# Design review: a nanobody against a Thiothrix VapC toxin

The surface this nanobody covers combines helices, loops and a little strand, with aromatic and aliphatic side chains lying among charged ones. It belongs to a VapC family toxin from a type II toxin-antitoxin system of Thiothrix.

Target sequence: MQHILVDTGAWYAYMDKDDPDHERVAEVLEAHYPLLLTTDFIADEALTLLRYRAGRNAAVRFGELLYSGTLCRLEYITKADQQKAWALFLKYSDHCFSFTDCTSFIVTQRLQIGTAIAIDSDFRAYGLHCLPVNP

Starting nanobody: QVQLQESGGGLVQAGGSLRLSCAASGSLLFIYDVGWYRQAPGKEREQVAGIKLFGGTNYADSVKGRFTISRDNDTVYLQMNSLKPEDTAVYYCAAAKRRAGTGGVVEDYWGQGTQVTVSS

Here is the predicted structure of the unmutated complex.
């Protein structure tokens, strides 16, 4: 059973009803349940972004969905993942990949994940199939 | 544990409207798939409406266009318009928590029910 990685931007779009990608992301999330997976590094980034841009209530709601185990599988970034992500971060010096992106790429490699639910272009630039297809 | 409480039932004339509410004690209802069910005397319980975790809704054919399920953070609503005597029943809300990974359901919770009576 192949999981699908959900990135920070997708979680944000889902949690903010006024986001222009909200409805399309919600449809994609429902269509791929129960195969959804995210990482603790993505969760940290998403909670922080929601807290600053959408308010405390949105961040708390996301945390409750995530930590209840209902929303998705939560994959923890290991020390080995971080070491490989750092090497990847150095290798792609001509890209604007965040360190969190690099940890996500390492997790997709480790778990043989080929598809991500993501809004920005970084996951496509790395070589993942990204949903929604037509933003 | 989670205990669901329905409210908003009562007696209404045919053609009228009611809005039912479902809230959970000690928990946030938005983390669940939630359904409204009804049972008339001598009949089997039937689902009339449901709302999924990610927002998708469904309705029984007998209530489509007349009933609307919705949700805010802590409460799930059933707006019932153009009520008919056939809608007379005890209405229950029920909540089911999805199991990540396998798609199973972890727990089901049911309310005590609220009576809706539609007079002709």
């Amino acid at each position: 059973m192949q999981h699908i990685l959900v990135d920070t931007g997708a979680w944000y779009a889902y949690m903010d009803k006024d986001d222009p990608d909200h409805e399309r992301v919600a449809e994609v999330l429902e269509a791929h349940y129960p195969l959804l997976l995210t990482t603790d590094f993505i969760a940290d980034e998403a909670l922080t972004l929601l807290r600053y841009r959408a308010g405390r209530n949105a961040a708390v709601r996301f945390g409750e969905l995530l930590y209840s185990g209902t929303l998705c599988r939560l994959e923890y970034i290991t020390k080995a993942d971080q070491q490989k992500a750092w090497a990847l971060f150095l290798k792609y010096s001509d890209h604007c990949f965040s360190f969190t992106d690099c940890t996500s790429f390492i997790v997709t490699q480790r778990l043989q994940i080929g598809t991500a639910i993501a809004i920005d272009s970084d996951f496509r630039a790395y070589g993942l199939h990204c949903l929604p297809v037509n933003p | 544990q989670v205990q669901l409480q329905e409210s908003g039932g009562g007696l209404v004339q045919a053609g009228g409207s009611l809005r039912l509410s479902c809230a959970a004690s000690g928990s946030l209802l938005f983390i669940y798939d939630v359904g409204w069910y009804r049972q008339a005397p001598g009949k089997e319980r039937e689902q009339v409406a449901g709302i999924k975790l990610f927002g998708g809704t469904n309705y029984a054919d007998s209530v489509k266009g007349r009933f609307t399920i919705s949700r805010d953070n802590d409460t799930v609503y059933l707006q019932m318009n153009s009520l008919k005597p056939e809608d007379t029943a005890v209405y229950y809300c029920a909540a089911a928590k999805r199991r990540a990974g396998t798609g199973g359901v972890v727990e089901d919770y049911w309310g005590q029910g609220t009576q809706v009576t539609v007079s002709s």

Numbering is sequential along each chain and follows no antibody scheme. At the start, the binder's CDR1 loop lies against the target's helical Arg61, Glu64 and Leu65. CDR2 covers the area around target Tyr14, Glu30 and Leu71, while CDR3 reaches target Tyr33, Pro34 and the loop around Gly69.

Structures and outcomes alike are computed, not measured, with binding changes reflecting how a prediction model rates each variant's interface. Each step is compared with the parent sequence, the best design up to that point.

## Step 1: leucine 28 to lysine

Computed binding goes up when CDR1 leucine 28 becomes lysine. Leu28 rests against target Glu64, whereas Lys28 has no persistent partner. A positive charge may suit this acidic neighbor better than a hydrocarbon does, though no salt bridge appears. The mutation is carried forward.

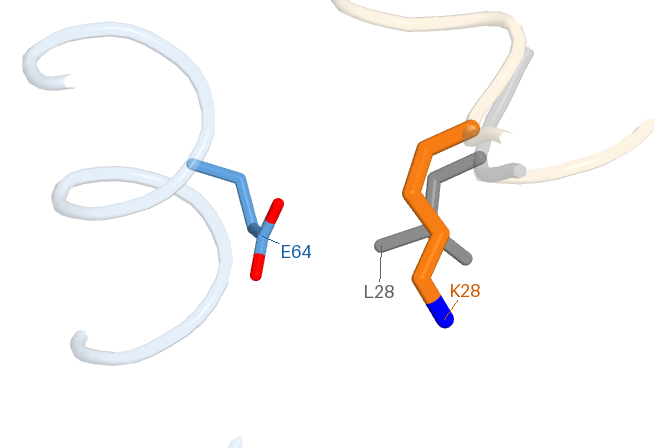
Leucine 28 to lysine, with the old side chain in gray, the new one in orange and target Glu64 in blue. Throughout, dashed lines are the polar contacts of just the one model drawn; some don't hold up in repeat predictions, and the text doesn't count them.

## Step 2: phenylalanine 30 to isoleucine

Changing CDR1 phenylalanine 30 to isoleucine is strongly disfavored by the calculation. The ring spans target Arg61, Glu64 and Leu65, and isoleucine keeps Arg61 and Leu65 but loses Glu64. A broad, flat side chain probably covers this helical face better. Phe30 stays.

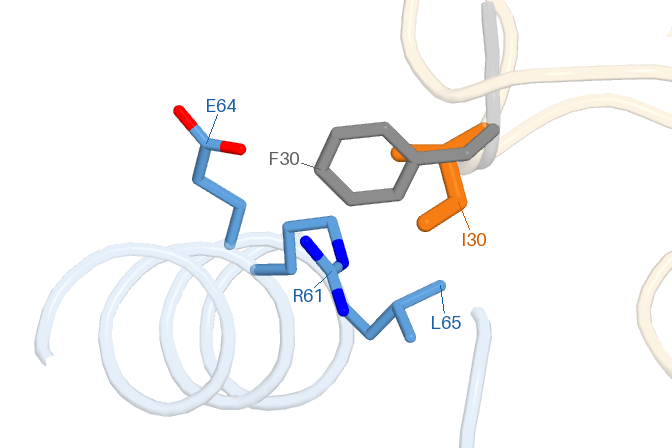
Phenylalanine 30 to isoleucine beside target Arg61, Glu64 and Leu65.

## Step 3: arginine 98 to phenylalanine

With CDR3 arginine 98 mutated to phenylalanine, computed binding goes down sharply. In the parent sequence, Arg98 lies against target Tyr33 and makes backbone hydrogen bonds to Tyr33 and Thr70. The variant cannot be placed reliably on the target, so its contacts offer no explanation. Arg98 is retained.

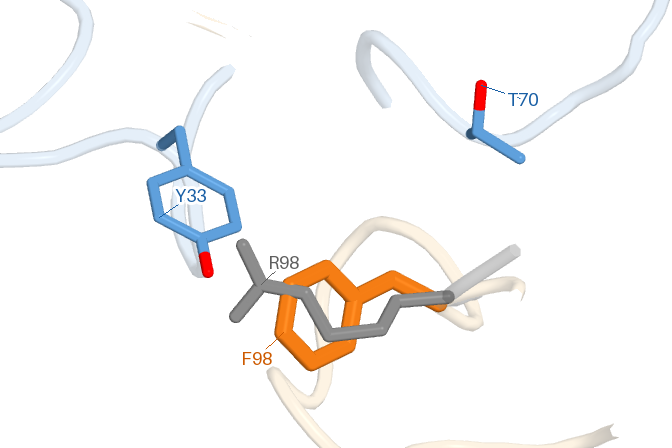
Arginine 98 to phenylalanine, with target Tyr33 and Thr70.

## Step 4: phenylalanine 54 to tryptophan

The calculation heavily disfavors phenylalanine 54 to tryptophan in CDR2. Phe54 sits in a largely hydrophobic pocket formed by target Tyr14, Leu29, Glu30, Tyr33, Leu36 and Leu71. The larger indole may not fit, although the variant's modelled position is too uncertain to confirm this. The mutation is dropped.

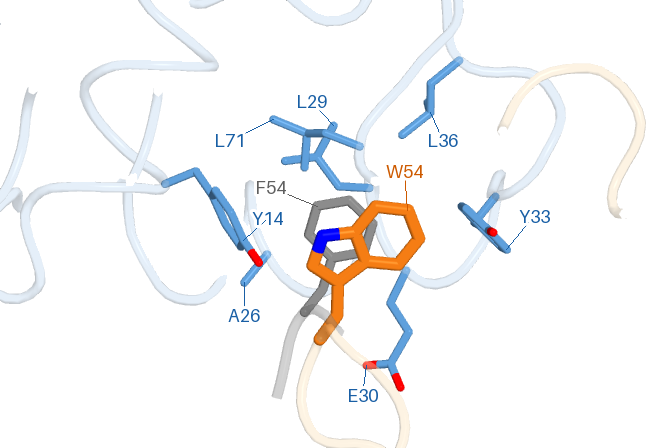
Phenylalanine 54 to tryptophan among target Tyr14, Ala26, Leu29, Glu30, Tyr33, Leu36 and Leu71.

## Step 5: phenylalanine 54 to glycine

Mutating binder phenylalanine 54 to glycine sends computed binding far down. Again, no trustworthy arrangement of the complex emerges. Glycine would leave the pocket empty and loosen the loop, so together with the tryptophan result this suggests a site matched to a phenyl ring. Phe54 stays.

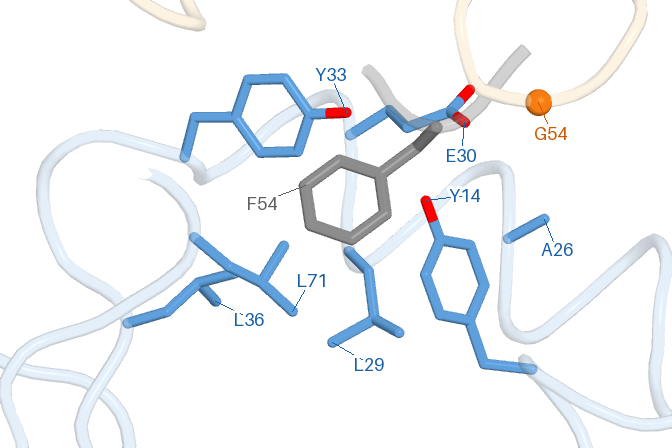
Phenylalanine 54 to glycine, with target residues including Tyr14, Leu29, Tyr33 and Leu71.

## Step 6: glycine 101 to glutamate

Glycine 101 to glutamate, in CDR3, is favored by the calculation. Gly101 shares a main-chain hydrogen bond with target Pro34, while Glu101 instead leans on target Arg73. Binder Ala100 gains contact with target Thr70, and binder Arg98 loses its backbone hydrogen bond to target Tyr33. Attraction between glutamate and arginine plausibly helps, even without a modelled salt bridge. Glu101 joins Lys28 in the parent sequence.

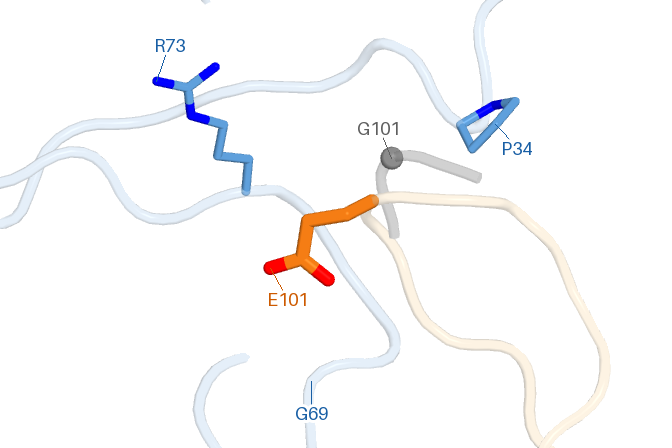
Glycine 101 to glutamate, with target Pro34, Gly69 and Arg73.

## Step 7: alanine 100 to aspartate

Computed binding goes down steeply when CDR3 alanine 100 becomes aspartate. Ala100 nestles against target Thr70 and Cys72, its backbone hydrogen-bonded to that of target Gly69. Asp100 gives all this up and only grazes target Pro34.

Other contacts rearrange too. Binder Lys52 loses its salt bridge with target Glu30, and target Thr70 exchanges its hydrogen bond with binder Arg98 for one with binder Ile31. A larger, charged group probably cannot sit so close to the target loop. Ala100 is kept.

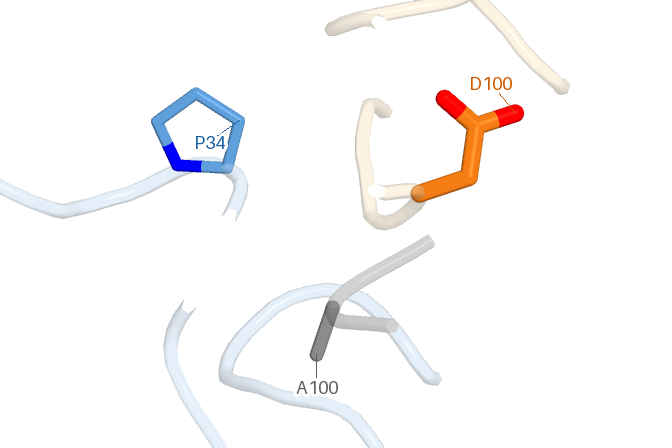
Alanine 100 to aspartate near target Pro34, with the old binder laid onto the new pose.

## Step 8: threonine 102 to valine

Threonine 102 to valine, in CDR3, is strongly disfavored by the calculation. Thr102 merely brushes target Pro34, and Val102 has no lasting contact. Target Glu30 switches its salt bridge from binder Lys52 to binder Arg98 and loses its hydrogen bond with binder Gly56. The bond from binder Lys97 to target Ser68 also goes, while binder Ala100 gains one to target Tyr33. Since valine is similar in shape, threonine's hydroxyl may help organize the loop. Thr102 stays.

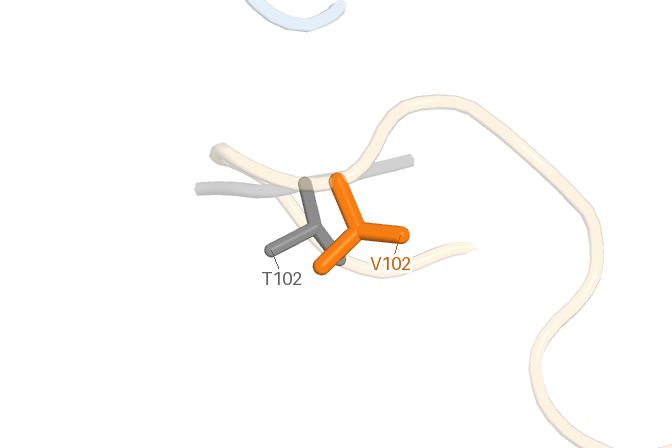
Threonine 102 to valine, with no target residue close enough to draw.

## Step 9: phenylalanine 30 to isoleucine, with Glu101 present

Binder phenylalanine 30 is changed to isoleucine in the updated parent sequence, and computed binding goes down. Isoleucine again holds target Arg61 and Leu65 but loses Glu64. Binder Ile31 now touches target Ser68, which might explain why the penalty is milder than before. Phe30 remains.

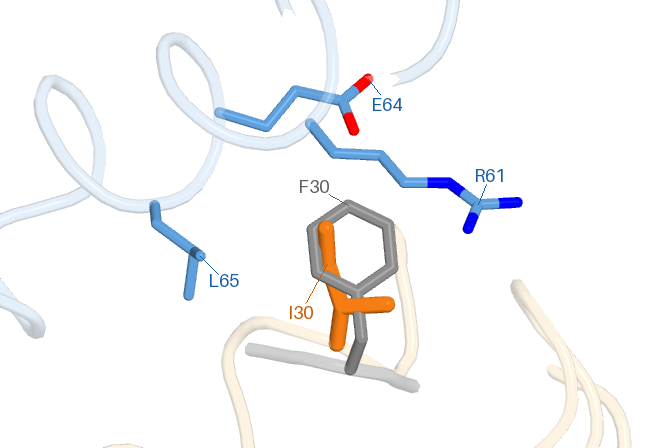
Phenylalanine 30 to isoleucine, with target Arg61, Glu64 and Leu65.

## Step 10: arginine 98 to leucine

Changing CDR3 arginine 98 to leucine brings computed binding down by a wide margin. Leucine still meets target Tyr33, but the backbone hydrogen bond to target Thr70 disappears. Given the phenylalanine result, hydrophobic bulk seems insufficient here, and arginine's charge or reach may help position the loop. The mutation is discarded.

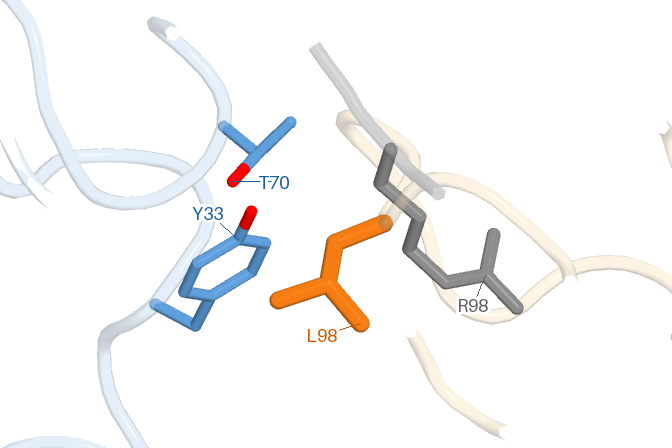
Arginine 98 to leucine beside target Tyr33 and Thr70.

## Step 11: threonine 102 to methionine

The calculation strongly disfavors threonine 102 to methionine in CDR3. The light touch on target Pro34 vanishes, and target Glu30 again trades binder Lys52 and Gly56 for binder Arg98. New hydrogen bonds to target Tyr33 and Ser68 evidently do not compensate. The resemblance to the valine variant supports an indirect, structural role for Thr102, which is retained.

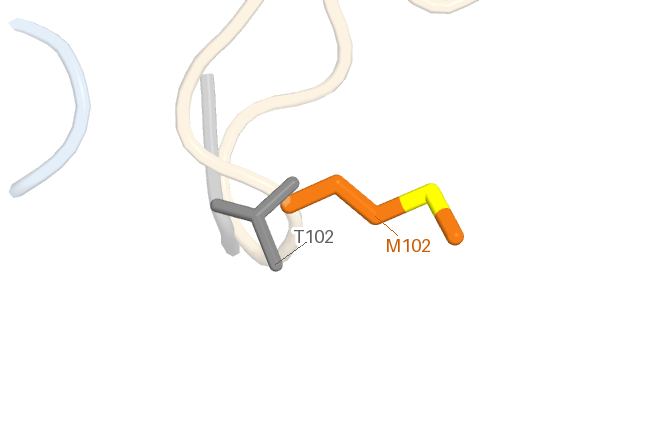
Threonine 102 to methionine, with no target residue near enough to show.

## Step 12: valine 106 to isoleucine

When CDR3 valine 106 becomes isoleucine, computed binding goes up. Neither side chain consistently touches the target, so contacts do not explain the gain. The extra carbon might improve packing within the nanobody. Ile106 is carried forward with Lys28 and Glu101.

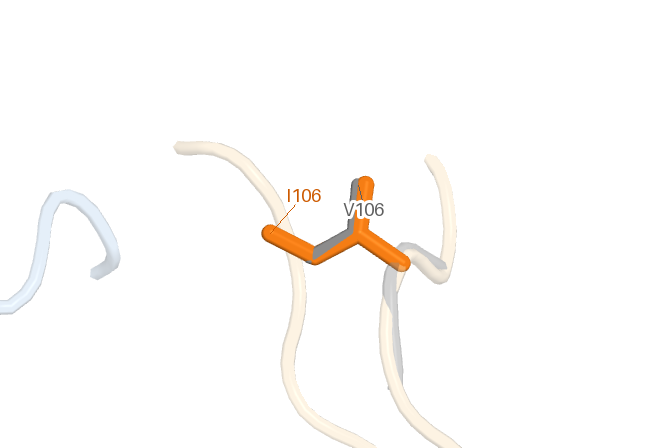
Valine 106 to isoleucine, with no target residue within drawing range.

## Step 13: lysine 52 to arginine

Lysine 52 to arginine, in CDR2, leaves computed binding essentially unchanged. Both side chains lie against target Glu30 and form a salt bridge with it, suggesting that either long, positive residue serves. The parent sequence keeps Lys52.

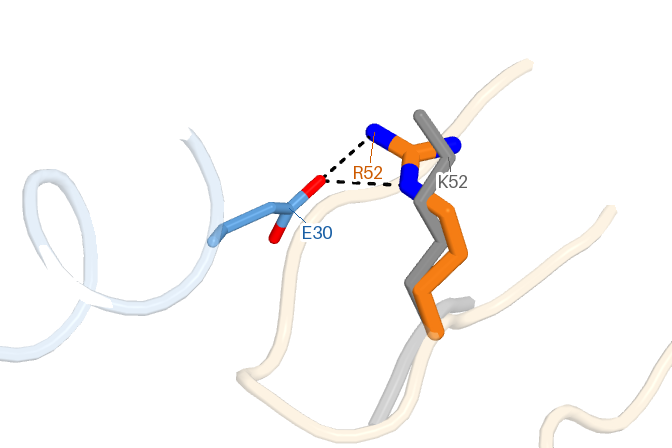
Lysine 52 to arginine beside target Glu30.

## Step 14: glycine 55 to arginine

Computed binding goes down with glycine 55 to arginine in CDR2. Both residues only skim target Glu30, and the added charge yields no salt bridge. The contacts leave the loss unexplained, though glycine's backbone freedom may suit the loop next to binder Phe54. Gly55 stays.

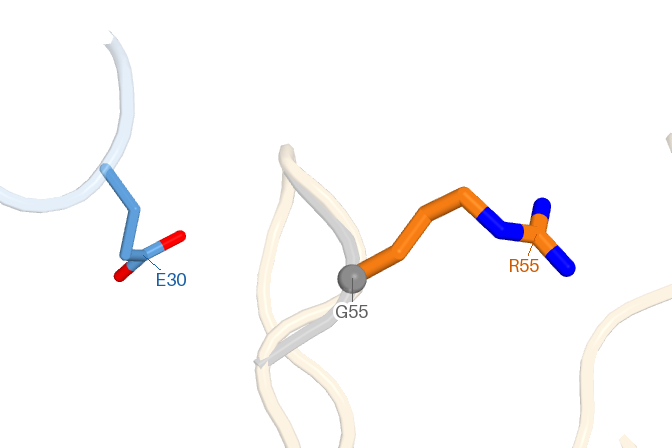
Glycine 55 to arginine near target Glu30.

## Step 15: isoleucine 31 to valine

Isoleucine 31 to valine, in CDR1, is disfavored by the calculation. Each contacts target Leu65, but the shorter valine probably covers that hydrophobic side chain less fully. Ile31 is kept.

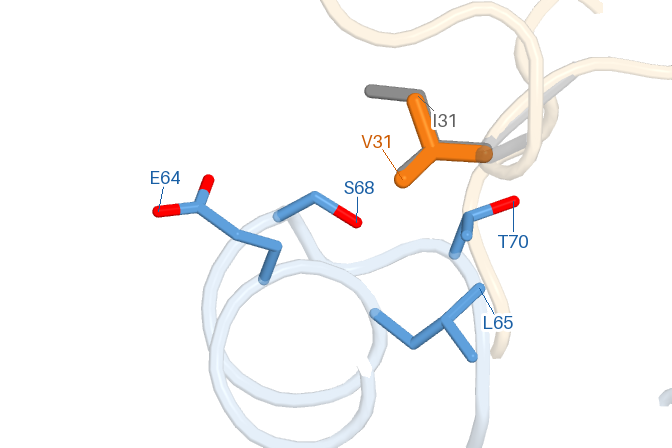
Isoleucine 31 to valine, with target Glu64, Leu65, Ser68 and Thr70.

## The resulting design: Lys28, Glu101 and Ile106

The best design comes from step 12 and combines leucine 28 to lysine, glycine 101 to glutamate and valine 106 to isoleucine. Its computed binding is far above that of the start, and its interface is predicted with confidence.

Final nanobody: QVQLQESGGGLVQAGGSLRLSCAASGSKLFIYDVGWYRQAPGKEREQVAGIKLFGGTNYADSVKGRFTISRDNDTVYLQMNSLKPEDTAVYYCAAAKRRAETGGVIEDYWGQGTQVTVSS

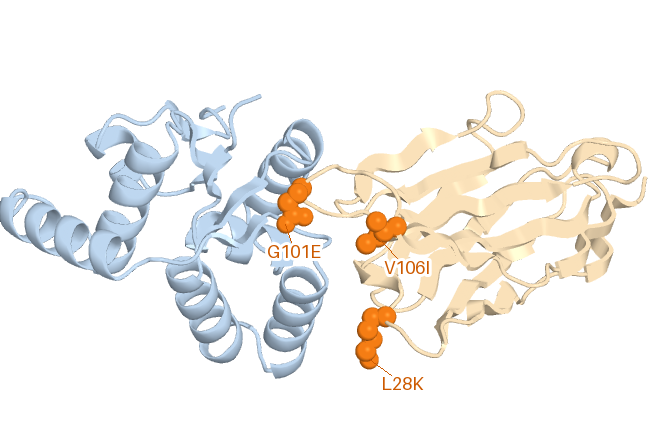
The final complex, with the target in pale blue, the binder in pale orange and side chains that differ from the start as orange spheres.

## What this target wants from a binder

In CDR2, the predictions favor phenylalanine at 54 for the target's hydrophobic pocket, lysine or arginine at 52 for target Glu30, and glycine at 55. In CDR1, they prefer aromatic Phe30 and aliphatic Ile31 over the helical face around target Leu65, with lysine rather than leucine at 28.

In CDR3, they favor arginine at 98 against target Tyr33, a small alanine at 100 beside the target's Gly69 loop, and glutamate at 101 near target Arg73. Binder Thr102 and Ile106 are preferred despite little or no direct contact. Binder Leu53, Gly56 and Lys97 add modelled hydrogen bonds, but alternatives there are untested.

The predictions argue most strongly against enlarging or removing the ring at binder position 54, placing aspartate at 100, and putting hydrophobic replacements at 98 or 102. They also discourage smaller side chains at 30 and 31, and arginine at 55.